User: The target is a PRD domain-containing protein from Eubacteriales.

Target sequence: MKYLNKILETNEITPDMREKAERLYLEAKSRAENLPLTFGEDAQLMLSNHLMALIKRVLEGKLIDPMEEEMLSEISEKAWEYADIIAGPLFVEAGIEKDRTELFLVGTHAEMAMAAEAAR

Starting binder: MKSREEVEKESAEIIAEFYKAFLKVMKPAFDGGVSDEELQEIFIEFLKFRRELRKAVKEIEEELQ

Predicted complex (target, then binder):
């Protein structure tokens, strides 16, 4: 909610998809907020913007191109688990297969947040 | 001559310094017009570097045995 207007503008969400995009975004953000992982204020902004971009790609049916398998191994199992919790339901509701590359990108946000917690 | 433990510690410190620097600039860069995609690309390049660093450290550790 804190970033919603900026995120809608940055991602150019059209009026016809706005209501659905907002709902999916709030649901995904709620799932992130319920994790035993703390996102700092700046990390929350970056995750929120990424989630809106992902939602737009899902709604438009234009997921990003697959990454090499070698790259997908660079985040931890816990980061994959967090990514699936946060964003997995987006694919399920859309009736499409969970995209590993898209989940990986969400997972990089979790990986950074976990690194920040370890560094405290 | 550096020990295995010293090499591991130094590489971990390099990785930690990158995380701290990246997190520190994320919001100002976004506010300055750097897109999520650009920030994501930078972080992906860091993950490639981290992988190569870990491989290099492992090879050095094997030589120090």
């Amino acid at each position: 909610m804190k970033y919603l207007n900026k995120i809608l503008e940055t991602n150019e969400i059209t009026p016809d998809m706005r209501e659905k995009a907002e709902r999916l975004y709030l649901e995904a953000k709620s799932r992130a907020e319920n994790l035993p992982l703390t996102f700092g204020e700046d990390a929350q902004l970056m995750l929120s913007n990424h989630l809106m971009a992902l939602i737009k790609r899902v709604l438009e049916g234009k997921l990003i191109d697959p990454m090499e398998e070698e790259m997908l191994s660079e985040i931890s199992e816990k980061a994959w688990e967090y990514a699936d919790i946060i964003a997995g339901p987006l694919f399920v509701e859309a009736g499409i297969e969970k995209d590993r590359t898209e989940l990986f990108l969400v997972g990089t946000h979790a990986e950074m947040a976990m690194a920040a917690e370890a560094a405290r | 001559m550096k020990s295995r433990e010293e090499v591991e510690k130094e590489s971990a410190e390099i990785i930690a310094e990158f995380y701290k620097a990246f997190l520190k600039v994320m919001k100002p860069a976004f506010d300055g017009g750097v897109s999520d995609e650009e920030l994501q690309e930078i972080f992906i390049e860091f993950l490639k570097f981290r992988r190569e660093l870990r491989k290099a450290v492992k090879e050095i550790e094997e030589e120090l045995q």

Model: Every structure and every gain, loss or lack of change described here is computed, not measured.

User: What does arginine in place of the binder's Ala12 do?

Model: Ala12, in helix 1, has no lasting target contact. Predicted binding is improved, so this variant becomes the template, the best design so far, on which further edits are made. Arg12 finds no steady partner either, so its contacts don't explain the gain.

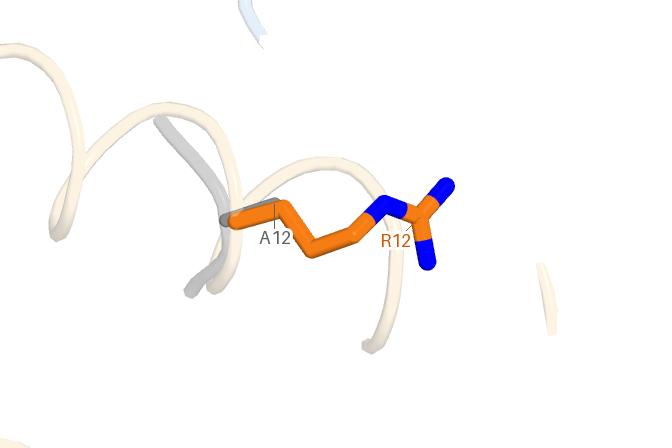
Arginine (orange) in place of Ala12 (gray, overlaid on the new pose), with no target residue near enough to appear in blue. Only one of the repeated predictions is pictured each time, with dashes for its possible hydrogen bonds; the text goes by what most predictions agree on, which may be fewer bonds.

User: And aspartate in place of Tyr19?

Model: Tyr19, in helix 1, rests against target Met112 and Ala116. Predicted binding is unchanged, and the template stays. Asp19 still reaches Met112, suggesting the ring is dispensable.

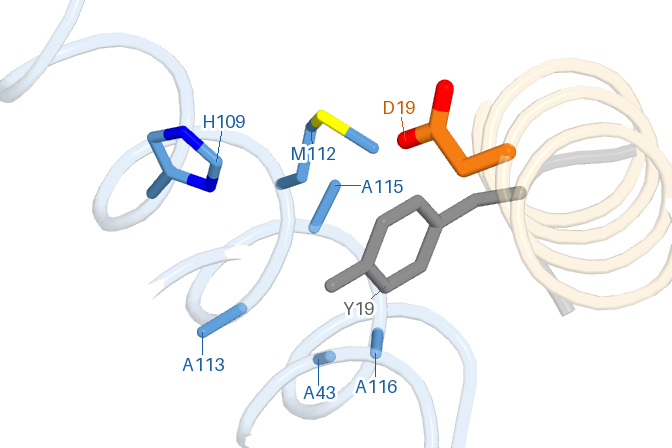
Aspartate in place of Tyr19, near target Met112, Ala115 and Ala116.

User: What about methionine in place of Asp31 with tyrosine in place of Ile44?

Model: Asp31, in helix 1, hydrogen-bonds through its backbone to target Lys6; Ile44, in helix 2, touches target Met67 and Phe104. The variant is predicted to bind far worse and is dropped. Its placement on the target is too uncertain to read contacts or blame either edit.

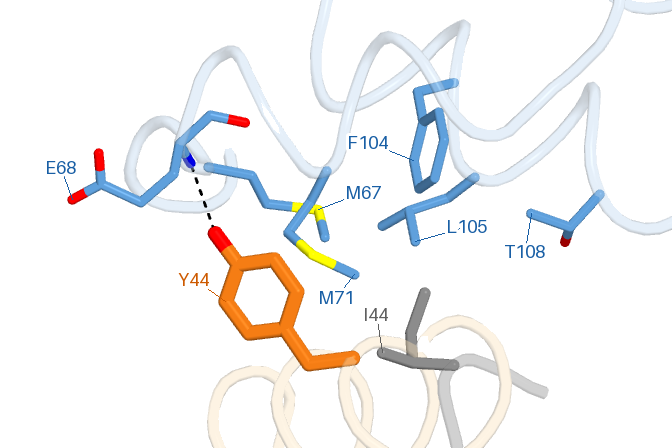
Tyrosine in place of Ile44, near target Met67, Met71 and Phe104.

User: How does glutamate in place of Gln40 fare?

Model: Gln40, in helix 2, hydrogen-bonds to target His50, Thr108 and His109 and touches Leu105. Predicted binding is sharply reduced, so glutamine stays. No reliable bound arrangement emerges. Glutamate adds a charge and lacks the amide's hydrogen-bond donor, which probably disrupts this network.

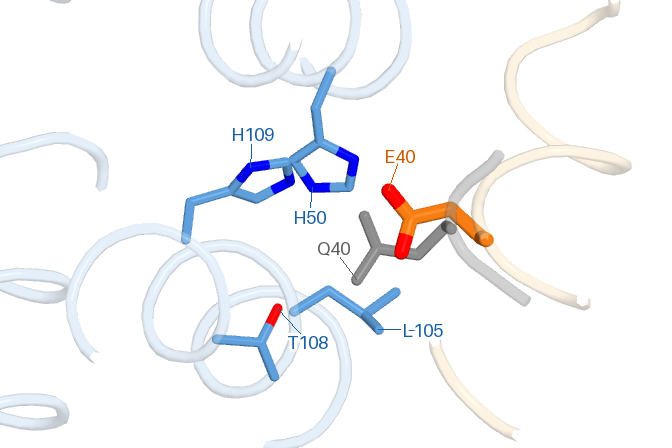
Glutamate in place of Gln40, among target His50, Leu105, Thr108 and His109.

User: And arginine in place of Leu23 with asparagine in place of Gln40?

Model: Leu23, in helix 1, lies against target Asp42 and Ala43, while Gln40 holds that network. This variant comes out behind in the prediction and is set aside. Arg23 only grazes target Ala116, and the shorter Asn40 bonds to His50 but not Thr108 or His109. Either loss could be responsible.

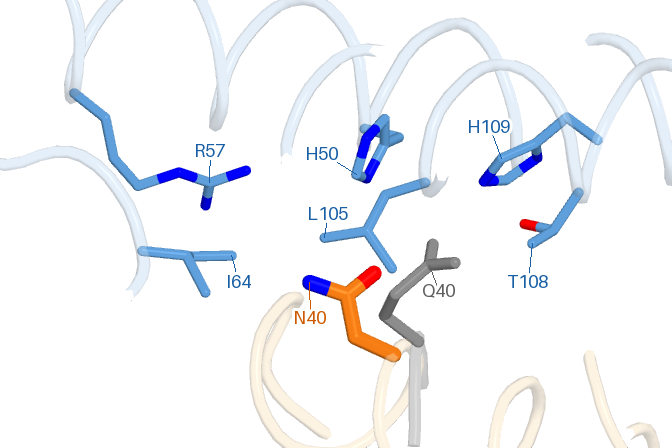
Asparagine in place of Gln40, near target His50, Leu105, Thr108 and His109.

User: What about tyrosine in place of Leu23, with arginine in place of both Lys24 and Lys27?

Model: Along helix 1, Leu23 touches target Asp42 and Ala43, Lys24 has no regular partner, and Lys27 meets target Leu45. The variant is expected to be a stronger binder and becomes the template. Tyr23 adds contacts with target Met46 and Met112 and a hydrogen bond to the Ala113 backbone. Arg27 forms a salt bridge with target Asp42 and a hydrogen bond to Tyr3, while Arg24 just brushes Asp42. Fuller packing and charge pairing may both help, though no edit is isolated.

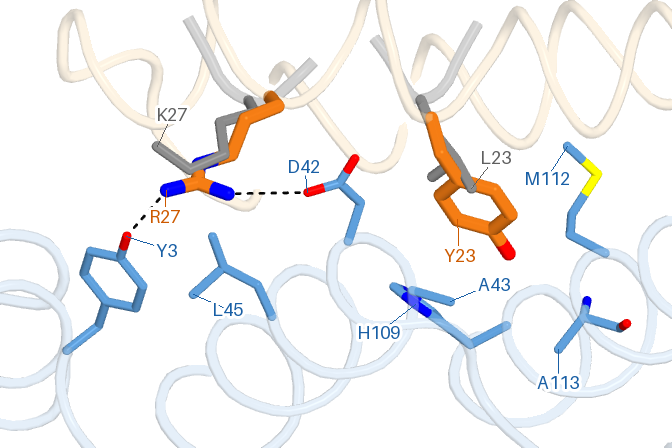
Tyrosine in place of Leu23 and arginine in place of Lys27, near target Tyr3, Asp42, Met112 and Ala113.

User: And threonine in place of Ala21 with phenylalanine in place of Asp31?

Model: Ala21, in helix 1, makes no steady target contact; Asp31 has its backbone bond to target Lys6. The variant is expected to be a much weaker binder, and the template stands. Phe31 lies against target Tyr3, Lys6 and Leu45, but Tyr23 loses its bond to target Ala113, and Ile44 leaves target Phe104. Fitting the ring may unsettle the interface elsewhere.

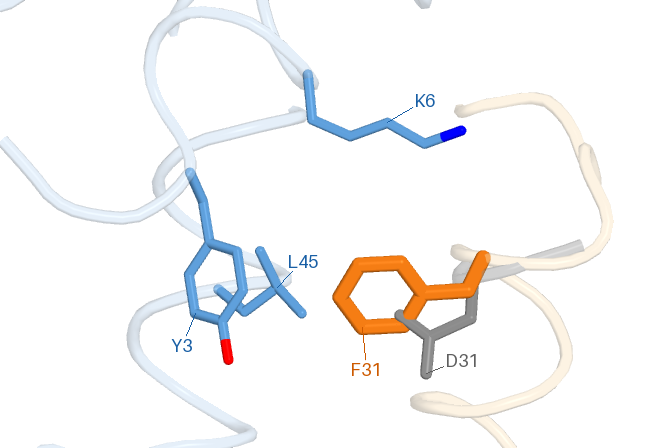
Phenylalanine in place of Asp31, beside target Tyr3, Lys6 and Leu45.

User: What happens with aspartate in place of Tyr19 and serine in place of Asp36?

Model: Tyr19 touches target Met112, Ala115 and Ala116. Asp36, in helix 2, hydrogen-bonds to target His50, touches Ala53 and pairs with Arg57. The variant comes out ahead in the prediction, and both edits carry forward. Asp19 keeps only Met112. Ser36 takes different partners, touching target Thr10 and hydrogen-bonding to Asn11 and Asn49, while Tyr23 gains a bond to target His109. Since Asp19 alone is neutral on an earlier template, the small serine is the likelier cause, perhaps letting the binder settle differently.

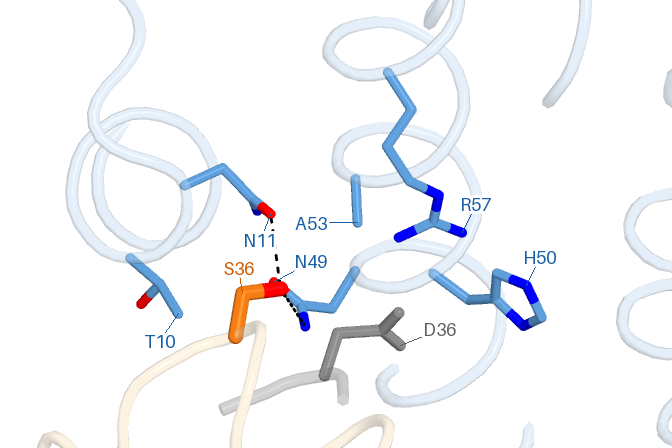
Serine in place of Asp36, with target Thr10, Asn11, Asn49, His50 and Arg57.

User: And lysine in place of Glu13?

Model: Glu13, in helix 1, skims target Ala119. Predicted binding is unchanged, so the template stays. Lys13 skims it too; charge seems to matter little at this edge.

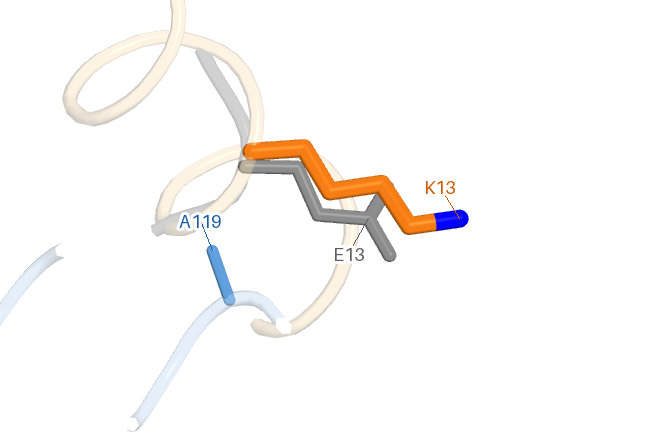
Lysine in place of Glu13, near target Ala119.

User: What about phenylalanine in place of Arg12?

Model: Arg12 now lightly touches target Ala118 and Ala119. The variant is predicted to bind worse, so arginine remains. Phe12 only grazes Ala119. A flexible polar side chain may suit this rim better than a ring with little to cover.

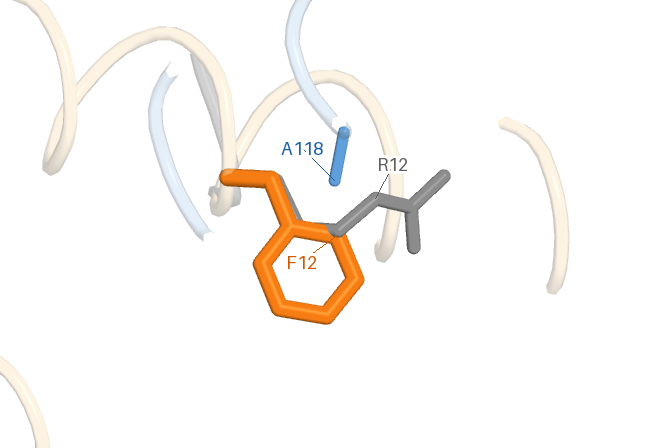
Phenylalanine in place of Arg12, near target Ala118.

User: And glutamine in place of Leu47?

Model: Leu47, in helix 2, sits against target Thr108. The variant comes out level in the prediction and isn't kept. Gln47 holds the same contact, which apparently tolerates a polar side chain.

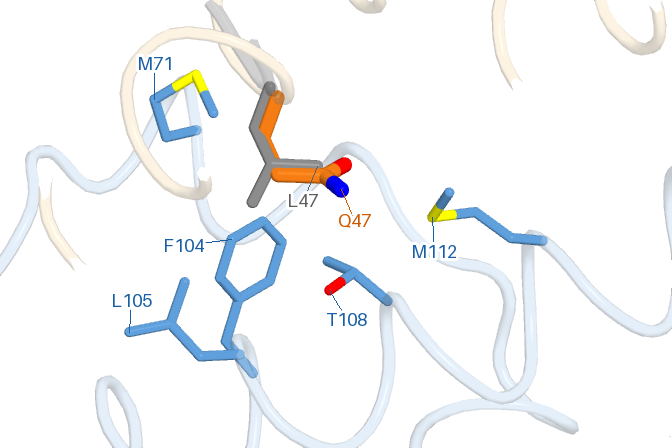
Glutamine in place of Leu47, near target Phe104, Thr108 and Met112.

User: How about valine in place of Leu47 with lysine in place of Arg54?

Model: Leu47 meets target Thr108, and Arg54, further along helix 2, forms a salt bridge with target Glu74. Predicted binding is about the same, leaving the template as it is. Val47 touches target Phe104 and Thr108, and Lys54 keeps the bridge, so similar chemistry seems to suffice.

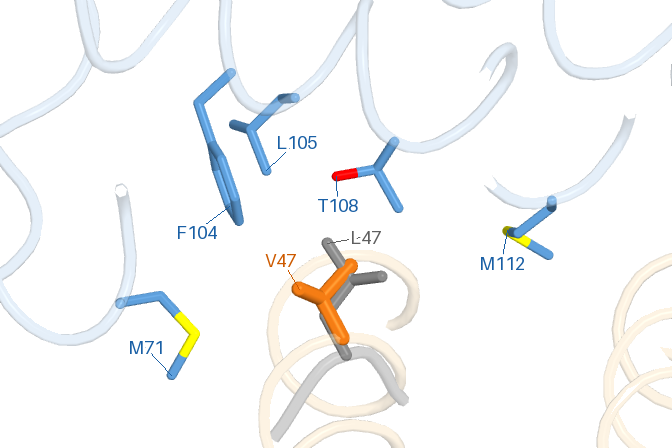
Valine in place of Leu47, near target Phe104 and Thr108.

User: What do threonine in place of Ala21 and phenylalanine in place of Asp31 do on this template?

Model: Ala21 still lacks a target partner, and Asp31's backbone still bonds to target Lys6. The variant is predicted to bind better and becomes the template. Thr21 makes no lasting contact, Phe31 rests on target Tyr3 and Leu45, and Arg12 settles against target Ala118 and Ala119. The template on which this pair does badly differs only at positions 19 and 36, so those edits may position the binder to let the ring use this hydrophobic patch. Thr21's share remains unknown.

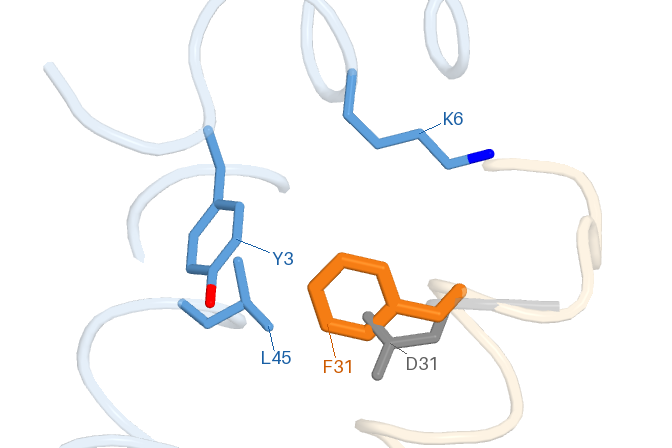
Phenylalanine in place of Asp31, with target Tyr3, Lys6 and Leu45.

User: And lysine in place of Tyr23?

Model: Tyr23 nestles among target Asp42, Ala43, Met46, His109 and Met112, hydrogen-bonding to His109. Predicted binding is reduced, and tyrosine stays. Lys23 retains only Ala43 and Met46, probably because a slender charged chain cannot fill the space as the ring does.

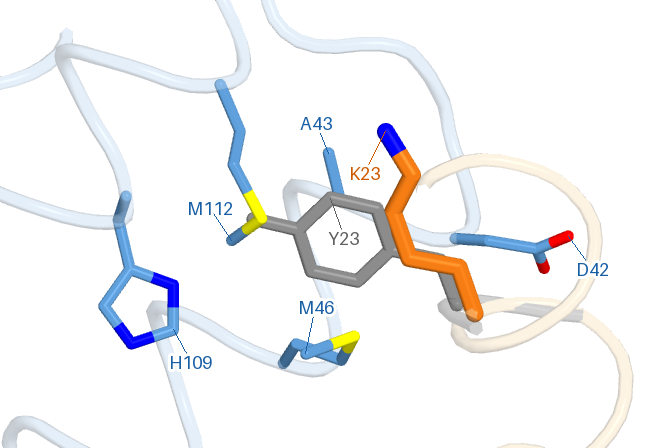
Lysine in place of Tyr23, among target Asp42, Ala43, Met46, His109 and Met112.

User: What about lysine in place of Arg54 with alanine in place of Leu64?

Model: Arg54 pairs with target Glu74; Leu64, near the end of helix 2, has no steady target contact. The variant is predicted to bind about as well and isn't adopted. Lys54 preserves the salt bridge and Ala64 gains no partner, which likely explains the tie.

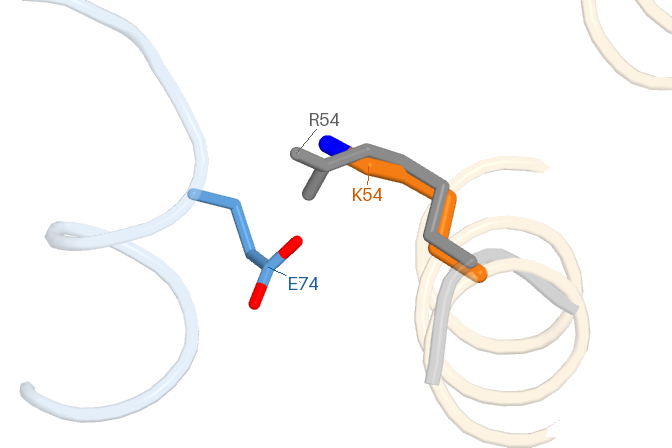
Lysine in place of Arg54, beside target Glu74.

User: And leucine in place of Gln40?

Model: In this template Gln40 only brushes target His50, Arg57 and Leu105. Predicted binding is unchanged, and glutamine is retained. Leu40 brushes those and target Ile64. With its earlier hydrogen bonds already gone, the position seems to have little to lose.

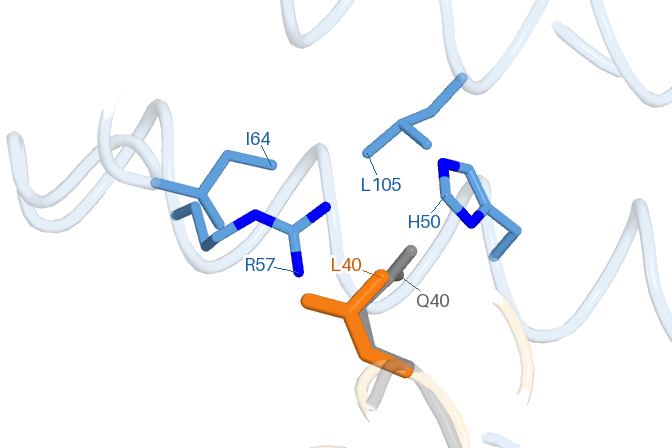
Leucine in place of Gln40, near target His50, Arg57, Ile64 and Leu105.

User: How about alanine in place of Lys20, leucine in place of Met26 and aspartate in place of Glu62?

Model: Only Met26, in helix 1, consistently touches the target, at Met46. The variant comes out even in the prediction, so the template holds. Leu26 appears to supply an equivalent hydrophobic contact, and the other two remain without partners.

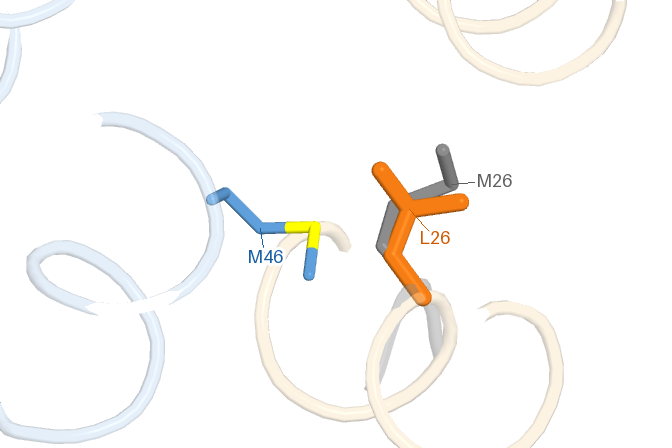
Leucine in place of Met26, beside target Met46.

User: And glutamate in place of Ile14 with serine in place of Glu45?

Model: Neither Ile14, in helix 1, nor Glu45, in helix 2, steadily touches the target. The variant comes out far behind in the prediction and is discarded. The new residues find no partners either, yet Tyr23 loses target His109 and Arg12 loses target Ala118. The effect looks indirect, perhaps through disturbed packing or stability of the binder's helices.

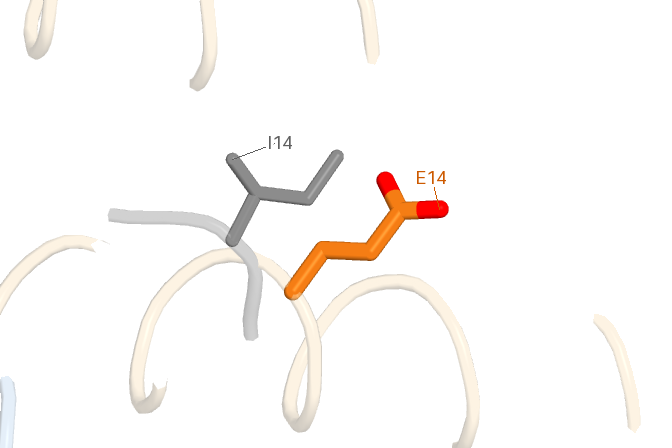
Glutamate in place of Ile14, with no target residue close enough to show.

User: Which design is best overall?

Model: It is the template carrying Arg12, Asp19, Thr21, Tyr23, Arg24, Arg27, Phe31 and Ser36. It is predicted to bind far better than the start, with a confidently modelled interface.

Final binder: MKSREEVEKESREIIAEFDKTFYRVMRPAFFGGVSSEELQEIFIEFLKFRRELRKAVKEIEEELQ

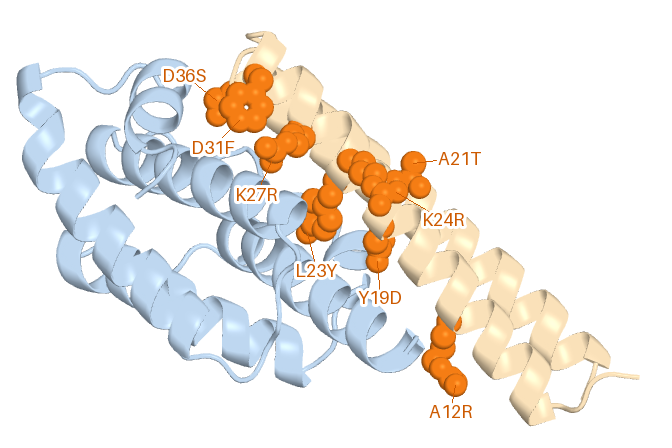
The final complex, with the target pale blue, the binder pale orange and side chains that differ from the start as orange spheres.

User: What does this target want from a binder?

Model: On helix 1, the predictions favor tyrosine at 23, spanning target Met46, His109 and Met112, and arginine at 27, pairing with target Asp42. Methionine or leucine at 26 and the unedited Phe30 cover target Met46, while arginine at 12 reaches target Ala118. Phenylalanine at 31, against target Tyr3 and Leu45, is favored alongside Thr21 only once Asp19 and Ser36 are present.

On helix 2, they favor a small polar serine at 36, beside target Asn11. Hydrophobic residues at 43, 44, 46 and 47 cover the target's Leu105 to Met112 stretch, though 47 is tolerant, and positive charges at 51 and 54 meet target Glu74.

The predictions argue against a positive charge at 23, phenylalanine at 12, and glutamate at 40 where glutamine holds a hydrogen-bond network. They also disfavor Met31 with Tyr44, and Glu14 with Ser45, even though that last pair makes no steady contact with the target.